Biochemist: How does a nanobody grip a surface where greasy side chains sit beside an acidic one? That is the problem on this MerR family transcriptional regulator from Actinomycetota.

The target is: MLTVGRIAAATGLSPKAVRLYEAHGLIDPPERTAAGYRTYTDDAVPVLGFIRQAQALGLSLKEIKDILDLQRSGEQPCRLVTDLLDKHLADIDRRIADLEALRATLQRARAQADQAADRGDEALVCRIIENAAPAIH

The starting nanobody is: QVQLVESGGGLVRTGGSLRLSCAASGSGFFILAMKWYRQAPGLQREWIATIYSKDYIKYASSVEGRFTGSRENEETVYLYLNNLEPEDTAVYYCEVTLLLSKKSYWGQGTQVTVSS

Predicted starting complex, target first:
């Protein structure tokens, strides 16, 4: 059995983070010592590690709770996990495409500024934003 | 499927040291714990250590202070056996339990023999 301080140290989390996960139902409610301190089981250590890693992959606390609740009910959450990862990958792919389009727009604007400067057209250089291609969507 | 490979066993004199390793391989899984067991001839399998994380390892009292576990990464753990005695002679096994499925897998074991 581990205090909040010890389980936080064992997982590289702050005590505040451990209590946040408890409050969101991600780990079992701890038992209390006679002095009233929270105690956690040894098995909470790898569960907290999983929560950290899942958050680092971009999963929300709600999504992580859904995964853990399926496991706790005796079901196999592997399909839920892969569906969630695919959803997040698709979102990331969409964001990359948007950023690439923005980058291309900025490159064109920068090139127009260089061409105007090479011609000595300083008034056109000052109008770079007004002359840029339409924004991406 | 998870596959476990233990290695590092061998013959050593009393007072010697060995490093055992256990590597889990397979697709897309999170590990709840990796455990070390040993089984001497004619005896029941004995729990030695549980590696919950890089920073949290529990030992059986019979080996605490002499054996040290460590975790290199999510799939590989070591067990350092120091001050070996003849009664440490056994086949040493690694067990892994997967976090999400709760399924457990065992390796084939590695023989440790301590001569007097």
């Amino acid at each position: 059995m581990l205090t909040v301080g010890r389980i936080a140290a064992a997982t590289g989390l702050s005590p505040k983070a451990v209590r946040l996960y408890e409050a969101h139902g991600l780990i079992d409610p701890p038992e209390r010592t006679a002095a009233g301190y929270r105690t956690y089981t040894d098995d909470a250590v790898p569960v907290l590690g999983f929560i950290r890693q899942a958050q680092a992959l971009g999963l929300s606390l709600k999504e992580i709770k859904d995964i853990l609740d399926l496991q706790r009910s005796g079901e196999q959450p592997c399909r839920l996990v892969t569906d969630l990862l695919d959803k997040h990958l698709a979102d990331i792919d969409r964001r990359i495409a948007d950023l690439e389009a923005l980058r291309a727009t900025l490159q064109r604007a920068r090139a127009q500024a260089d061409q105007a400067a090479d011609r000595g057209d300083e008034a056109l250089v000052c109008r770079i934003i007004e002359n840029a291609a339409p924004a991406i969507h | 499927q998870v596959q476990l490979v233990e290695s590092g066993g061998g013959l050593v004199r009393t007072g010697g040291s060995l490093r055992l390793s256990c590597a889990a391989s397979g697709s897309g899984f999170f590990i709840l714990a990796m455990k070390w067991y040993r089984q001497a001839p004619g005896l029941q399998r004995e729990w030695i250590a549980t590696i919950y994380s890089k920073d949290y390892i529990k030992y059986a009292s019979s080996v605490e202070g002499r054996f040290t576990g460590s975790r290199e990464n999510e799939e590989t753990v070591y067990l350092y056996l120091n001050n070996l005695e003849p009664e440490d002679t056994a086949v040493y096994y690694c067990e892994v339990t997967l976090l999400l499925s709760k399924k457990s897998y065992w390796g084939q074991g590695t023989q440790v023999t301590v001569s007097s």

Structural biologist: The structures and binding outcomes are all computed, not measured. Numbering is sequential along each chain, with no antibody scheme. Initially, CDR2 residues Tyr52, Tyr56 and Lys58 surround the target's Asp42, while Phe30 in CDR1 and Leu99 and Leu100 in CDR3 meet its Phe50. That is our baseline.

Biochemist: Will a mutant with Leu32 to Phe, Lys58 to Arg and Leu100 to Gln bind worse?

Structural biologist: No, about equally by prediction, so the baseline stays. In a shifted pose, Phe32 reaches beyond target Pro46 to Val47 and Phe50, while Gln100 leaves target Phe50 and Pro77 for Arg72. Arg58, still positive, preserves the salt bridge to target Asp42.

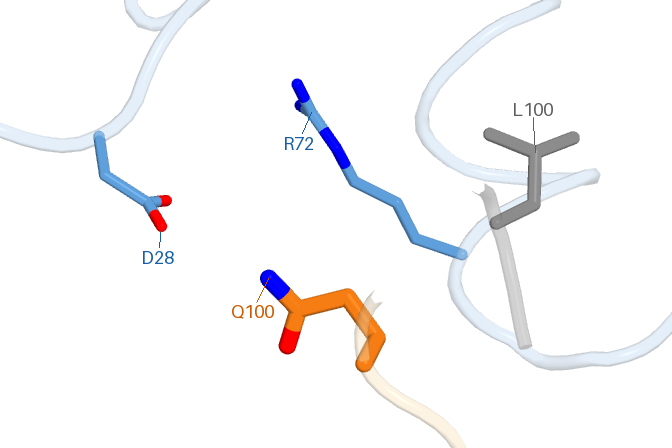
Leu100 to Gln near target Asp28 and Arg72, with the old binder overlaid on the new pose (old side chain gray, new orange, target blue). These views use one predicted model apiece and draw its polar contacts as dashes; the description keeps to bonds found in a majority of the models.

Biochemist: Should Tyr56 to Asp and Leu100 to Phe go into affinity maturation?

Structural biologist: No; predicted binding is far weaker, with no reliable pose. Tyr56 normally lies against target Leu2, Ala10 and Val45 and hydrogen-bonds to Asp42. Aspartate probably sacrifices that packing and repels the neighbouring acid.

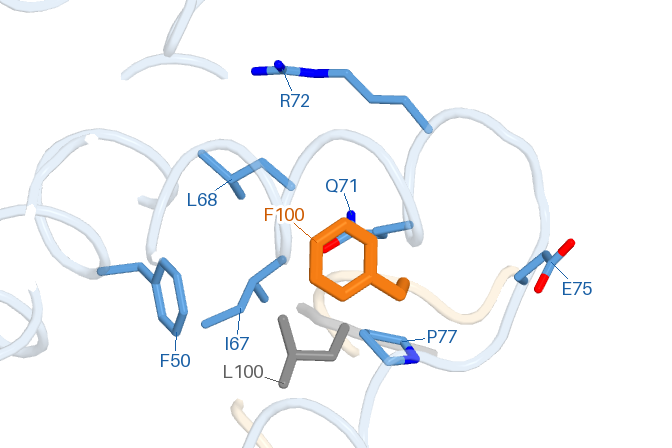
Leu100 to Phe, overlaid on the baseline pose, near target Phe50 and Pro77.

Biochemist: If we make Tyr56 to Ser and Leu100 to Val, do we lose affinity?

Structural biologist: Yes, computed affinity falls sharply, and the pose is uncertain. Both side chains shrink, perhaps uncovering the target's Leu2 and Val45 at one spot and its Phe50 and Pro77 at the other.

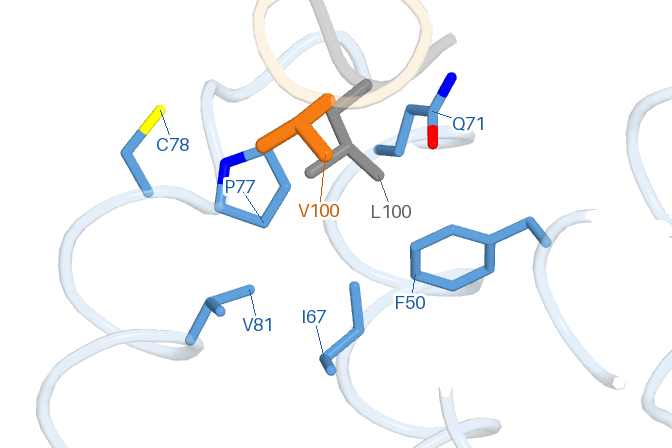
Leu100 to Val near target Phe50, Ile67 and Pro77.

Biochemist: Do Tyr52 to Phe and Lys102 to Ile weaken binding?

Structural biologist: Yes, modelled binding is worse. Without its hydroxyl, residue 52 keeps target Asp42 and Val45 but loses Pro46. CDR3 residue 102 only grazes the target, at Gln71 before and Gln76 after, so I suspect the tyrosine mutation.

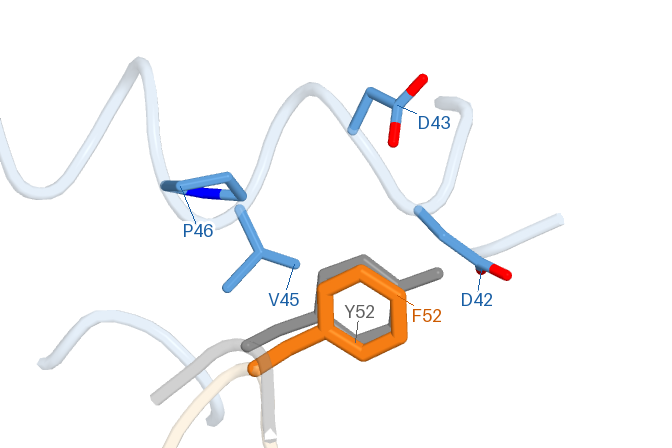
Tyr52 to Phe near target Asp42, Val45 and Pro46.

Biochemist: Are Tyr52 to Asn and Leu99 to Phe worth carrying forward?

Structural biologist: No; they are expected to undermine binding. No trustworthy pose emerges, but asparagine may be too small to cover target Val45 and Pro46, and phenylalanine may fit poorly where Leu99 meets target Val47 and Phe50.

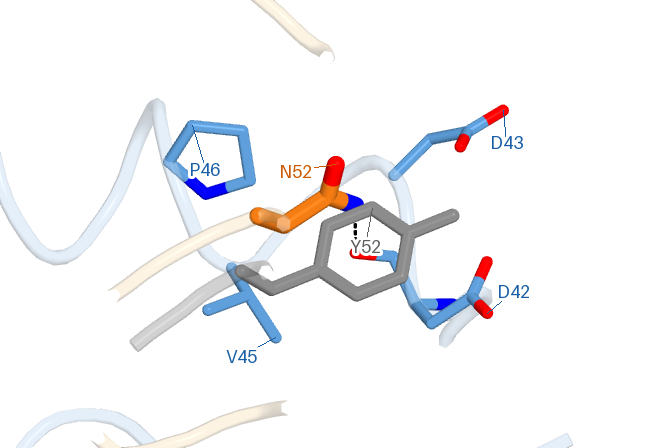
Tyr52 to Asn near target Asp42, Val45 and Pro46.

Biochemist: Do Leu32 to Met, Asp55 to Ile and Tyr56 to Leu cost affinity?

Structural biologist: No, predicted affinity is about the same, so the baseline stands. Leu56 keeps target Leu2 and Ala10 but loses Val45 and the Asp42 hydrogen bond. Ile55 adds target Ala9 and Met32 adds target Gly49, possibly compensating.

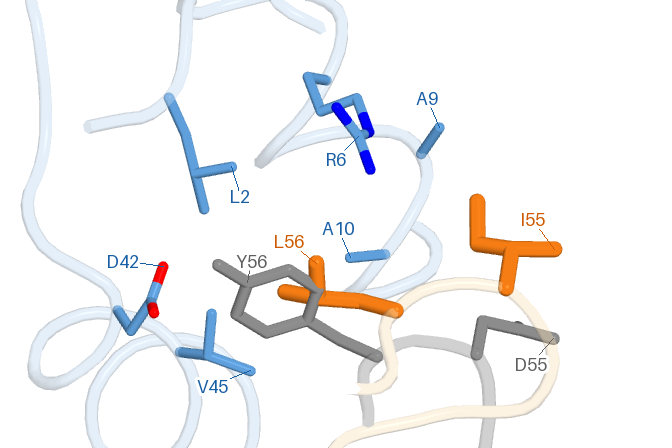
Tyr56 to Leu and Asp55 to Ile near target Leu2, Ala9 and Ala10.

Biochemist: Will the mutant with Tyr52 to His and Leu99 to Lys bind worse?

Structural biologist: Yes, far worse in the prediction, with no dependable pose. Lysine would bring a charge against the target's nonpolar Val47 and Phe50, and histidine may not reproduce tyrosine's packing.

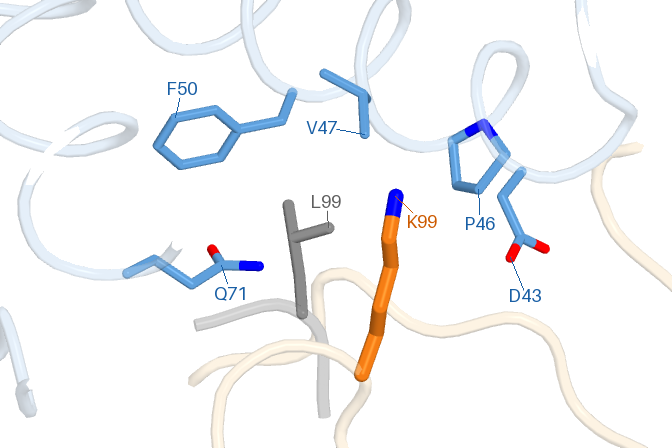
Leu99 to Lys, overlaid on the baseline pose, near target Val47 and Phe50.

Biochemist: Should we adopt Ile31 to Phe, Ser53 to Asn and Lys58 to Glu?

Structural biologist: No; computed binding weakens. The pose shifts, and residue 31 goes from brushing target Pro46 to engaging Val47, Phe50, Leu68 and Gln71. However, residue 53 loses its hydrogen bond to the target's Ala10 backbone, and Glu58 turns the salt bridge with target Asp42 into a likely repulsion.

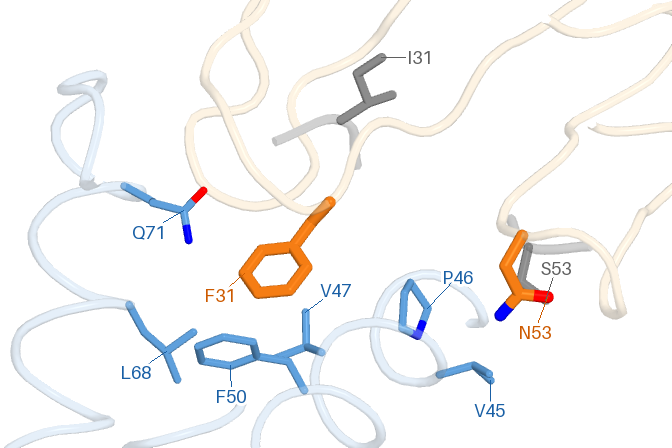
Ile31 to Phe and Ser53 to Asn near target Val45 and Phe50, with the old binder overlaid on the new pose.

Biochemist: With Ile31 to Phe and Tyr56 to Leu, does affinity fall?

Structural biologist: No, it is predicted to hold, and the baseline is unchanged. Phe31 picks up target Gly49 and Gln53, while the nanobody's Phe30 loses target Phe50 and Gln53. Leu56 again retains target Leu2 and Ala10, suggesting that nonpolar packing matters more there than the hydrogen bond.

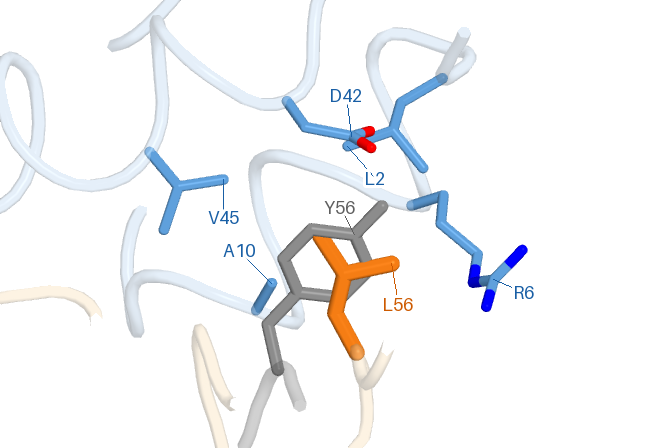
Tyr56 to Leu near target Leu2, Ala10 and Asp42.

Biochemist: Is binding worse with Tyr56 to Lys and Leu100 to Trp?

Structural biologist: Yes, much worse as modelled, and the pose is unresolved. Lysine could complement target Asp42 but probably suits Leu2 and Ala10 poorly. Tryptophan may also crowd target Phe50 and Pro77.

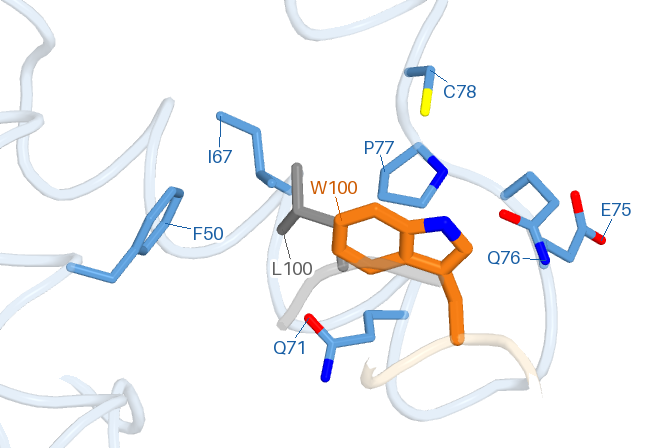
Leu100 to Trp, overlaid on the baseline pose, near target Phe50 and Pro77.

Biochemist: Should Leu99 to Gln and Ser101 to Thr go into affinity maturation?

Structural biologist: Yes; they boost predicted binding, and both enter the baseline. Residue 99 gives up target Val47, Phe50 and a backbone hydrogen bond to Gln71, settling against Pro46. Residue 101 remains peripheral. The nanobody shifts: its Phe29 now meets target Pro77 and makes a backbone hydrogen bond to target Gln71. The gain may come from that rearrangement.

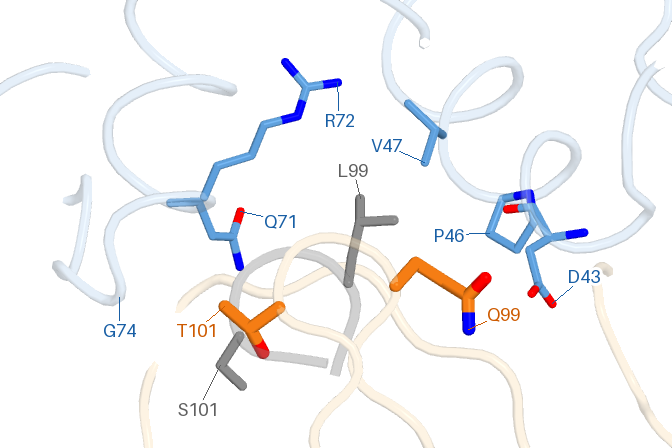
Leu99 to Gln and Ser101 to Thr near target Pro46 and Gln71, with the old binder overlaid on the new pose.

Biochemist: If we add Phe30 to Leu, Leu32 to Glu and Lys58 to Ser, do we lose affinity?

Structural biologist: Yes, expected affinity drops steeply, with no convincing pose. Residues 30 and 32 only skim the target in this baseline, so losing the salt bridge to target Asp42 is a plausible cause, perhaps compounded by the added negative charge.

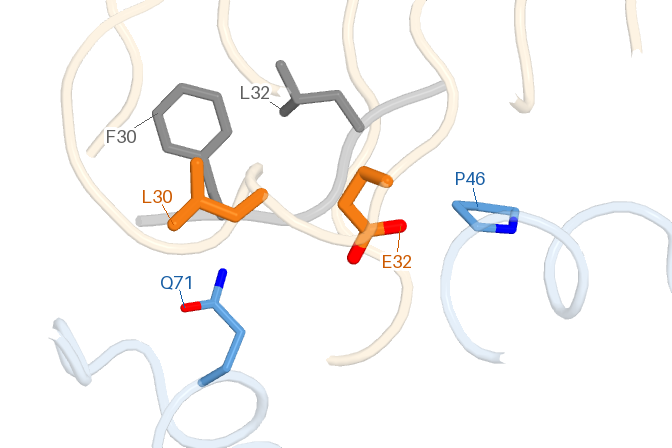
Phe30 to Leu and Leu32 to Glu near target Pro46 and Gln71.

Biochemist: Will the mutant with Ile31 to Val and Tyr56 to Arg bind worse?

Structural biologist: Yes, far worse by prediction, and its placement is unclear. Valine trims a side chain now resting on target Pro46, Val47 and Phe50. Arginine puts a charge where tyrosine covers target Leu2, Ala10 and Val45. Either could hurt.

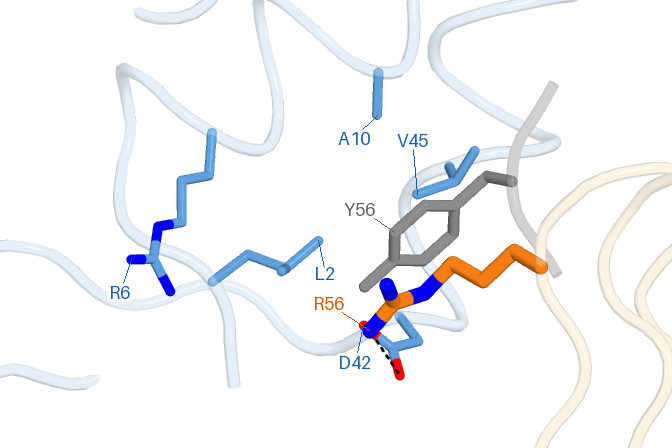
Tyr56 to Arg near target Leu2, Arg6 and Asp42.

Biochemist: Should Phe29 to Leu, Leu32 to Lys and Asp55 to Asn go forward?

Structural biologist: Yes; computed binding improves, and all three join the baseline. Leu29 keeps the contacts with target Gln71, Pro77 and Cys78, adding Val81 and a backbone hydrogen bond to Gln76. The nanobody's Gly26 also bonds to that glutamine, though its Lys102 loses a salt bridge to target Asp43. Lys32 and Asn55 make little or no contact, so a better-fitting leucine is the likeliest explanation, although unproven.

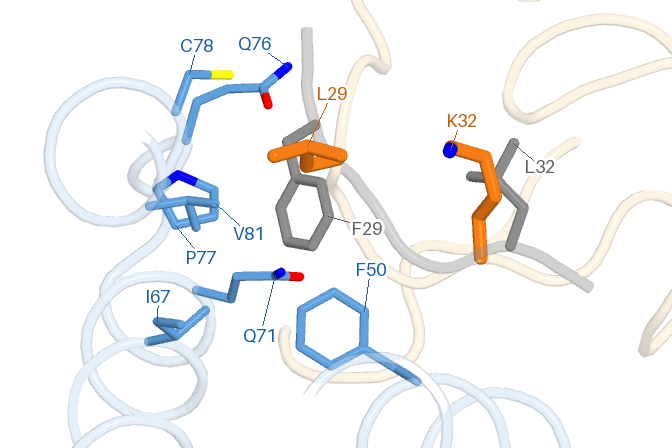
Phe29 to Leu and Leu32 to Lys near target Gln76, Pro77 and Val81.

Biochemist: Do Gly28 to Thr, Gln99 to Leu and Thr101 to His cost affinity?

Structural biologist: Yes, predicted affinity falls greatly. Residue 99 abandons its hydrogen bond to the target's Asp43 backbone and returns to target Phe50. The pose shifts, and the nanobody's Gly26 and Leu29 lose their backbone hydrogen bonds. Thr28 and His101 hardly engage, so leucine may be favoring the earlier arrangement.

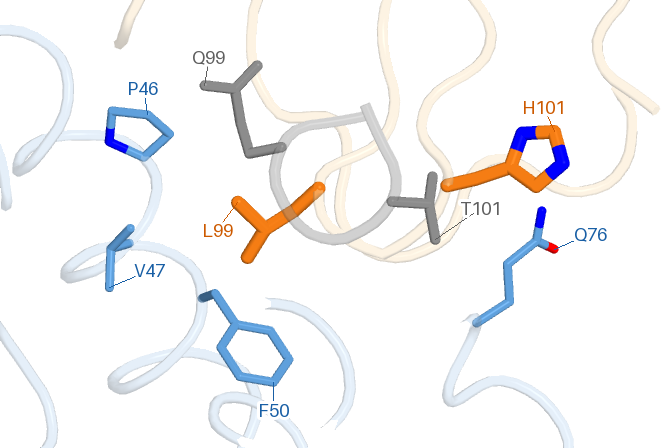
Gln99 to Leu and Thr101 to His near target Phe50 and Gln76, with the old binder overlaid on the new pose.

Biochemist: Is binding worse with Phe30 to Ile and Leu100 to Ile?

Structural biologist: Yes, modelled binding is much worse. Residue 30 leaves target Gln71 and the Gly74 to Gln76 stretch for Gln53. Residue 100 trades target Val47, Leu68, Gln71 and Arg72 for Phe50 and Pro77. This shift breaks the same CDR1 backbone bonds, which may explain the loss.

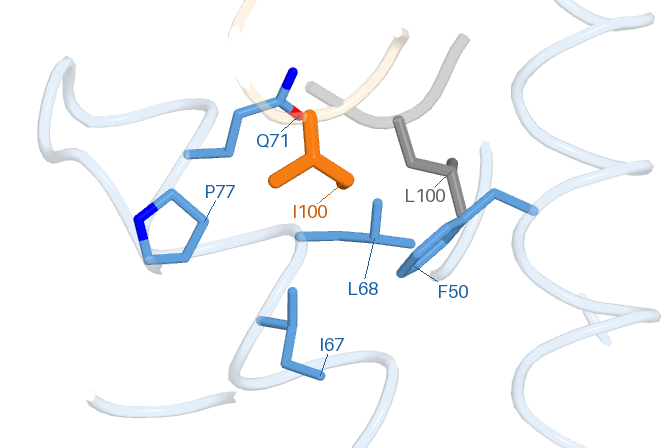
Leu100 to Ile near target Phe50, Leu68 and Pro77, with the old binder overlaid on the new pose.

Biochemist: Which design comes out best overall?

Structural biologist: The one carrying Phe29 to Leu, Leu32 to Lys, Asp55 to Asn, Leu99 to Gln and Ser101 to Thr. It is predicted to bind far better than the start, with moderate confidence in its interface.

Its sequence is: QVQLVESGGGLVRTGGSLRLSCAASGSGLFIKAMKWYRQAPGLQREWIATIYSKNYIKYASSVEGRFTGSRENEETVYLYLNNLEPEDTAVYYCEVTLQLTKKSYWGQGTQVTVSS

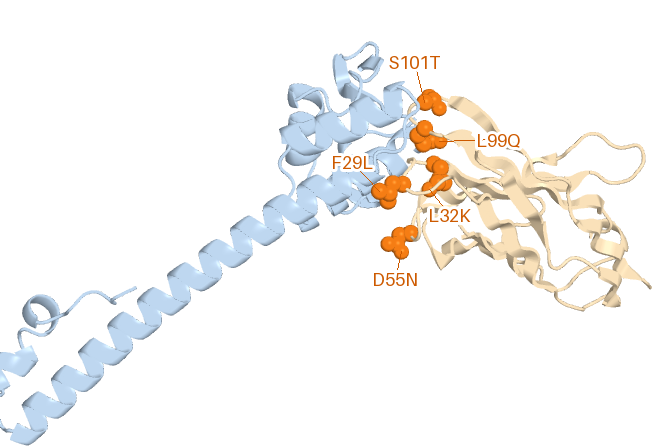
The final complex, with the target pale blue, the nanobody pale orange and side chains that differ from the start as orange spheres.

Biochemist: So what does this target want?

Structural biologist: The mutations come in groups, so individual preferences are inferences. Around target Asp42, the predictions favor tyrosine at nanobody position 52, tyrosine or leucine at 56, and a positive charge at 58. In CDR1, they favor backbone hydrogen bonds to target Gln71 and Gln76, supported by nonpolar packing from the nanobody's Leu29, Phe30 and Ile31. In CDR3, they favor polar Gln99 at the target's Asp43 backbone and Leu100 against target Val47 and Leu68. They disfavor charged or small polar residues at 56, replacing Tyr52, removing the positive charge at 58, and mutations that pull CDR1 away from the target's Gln76 loop.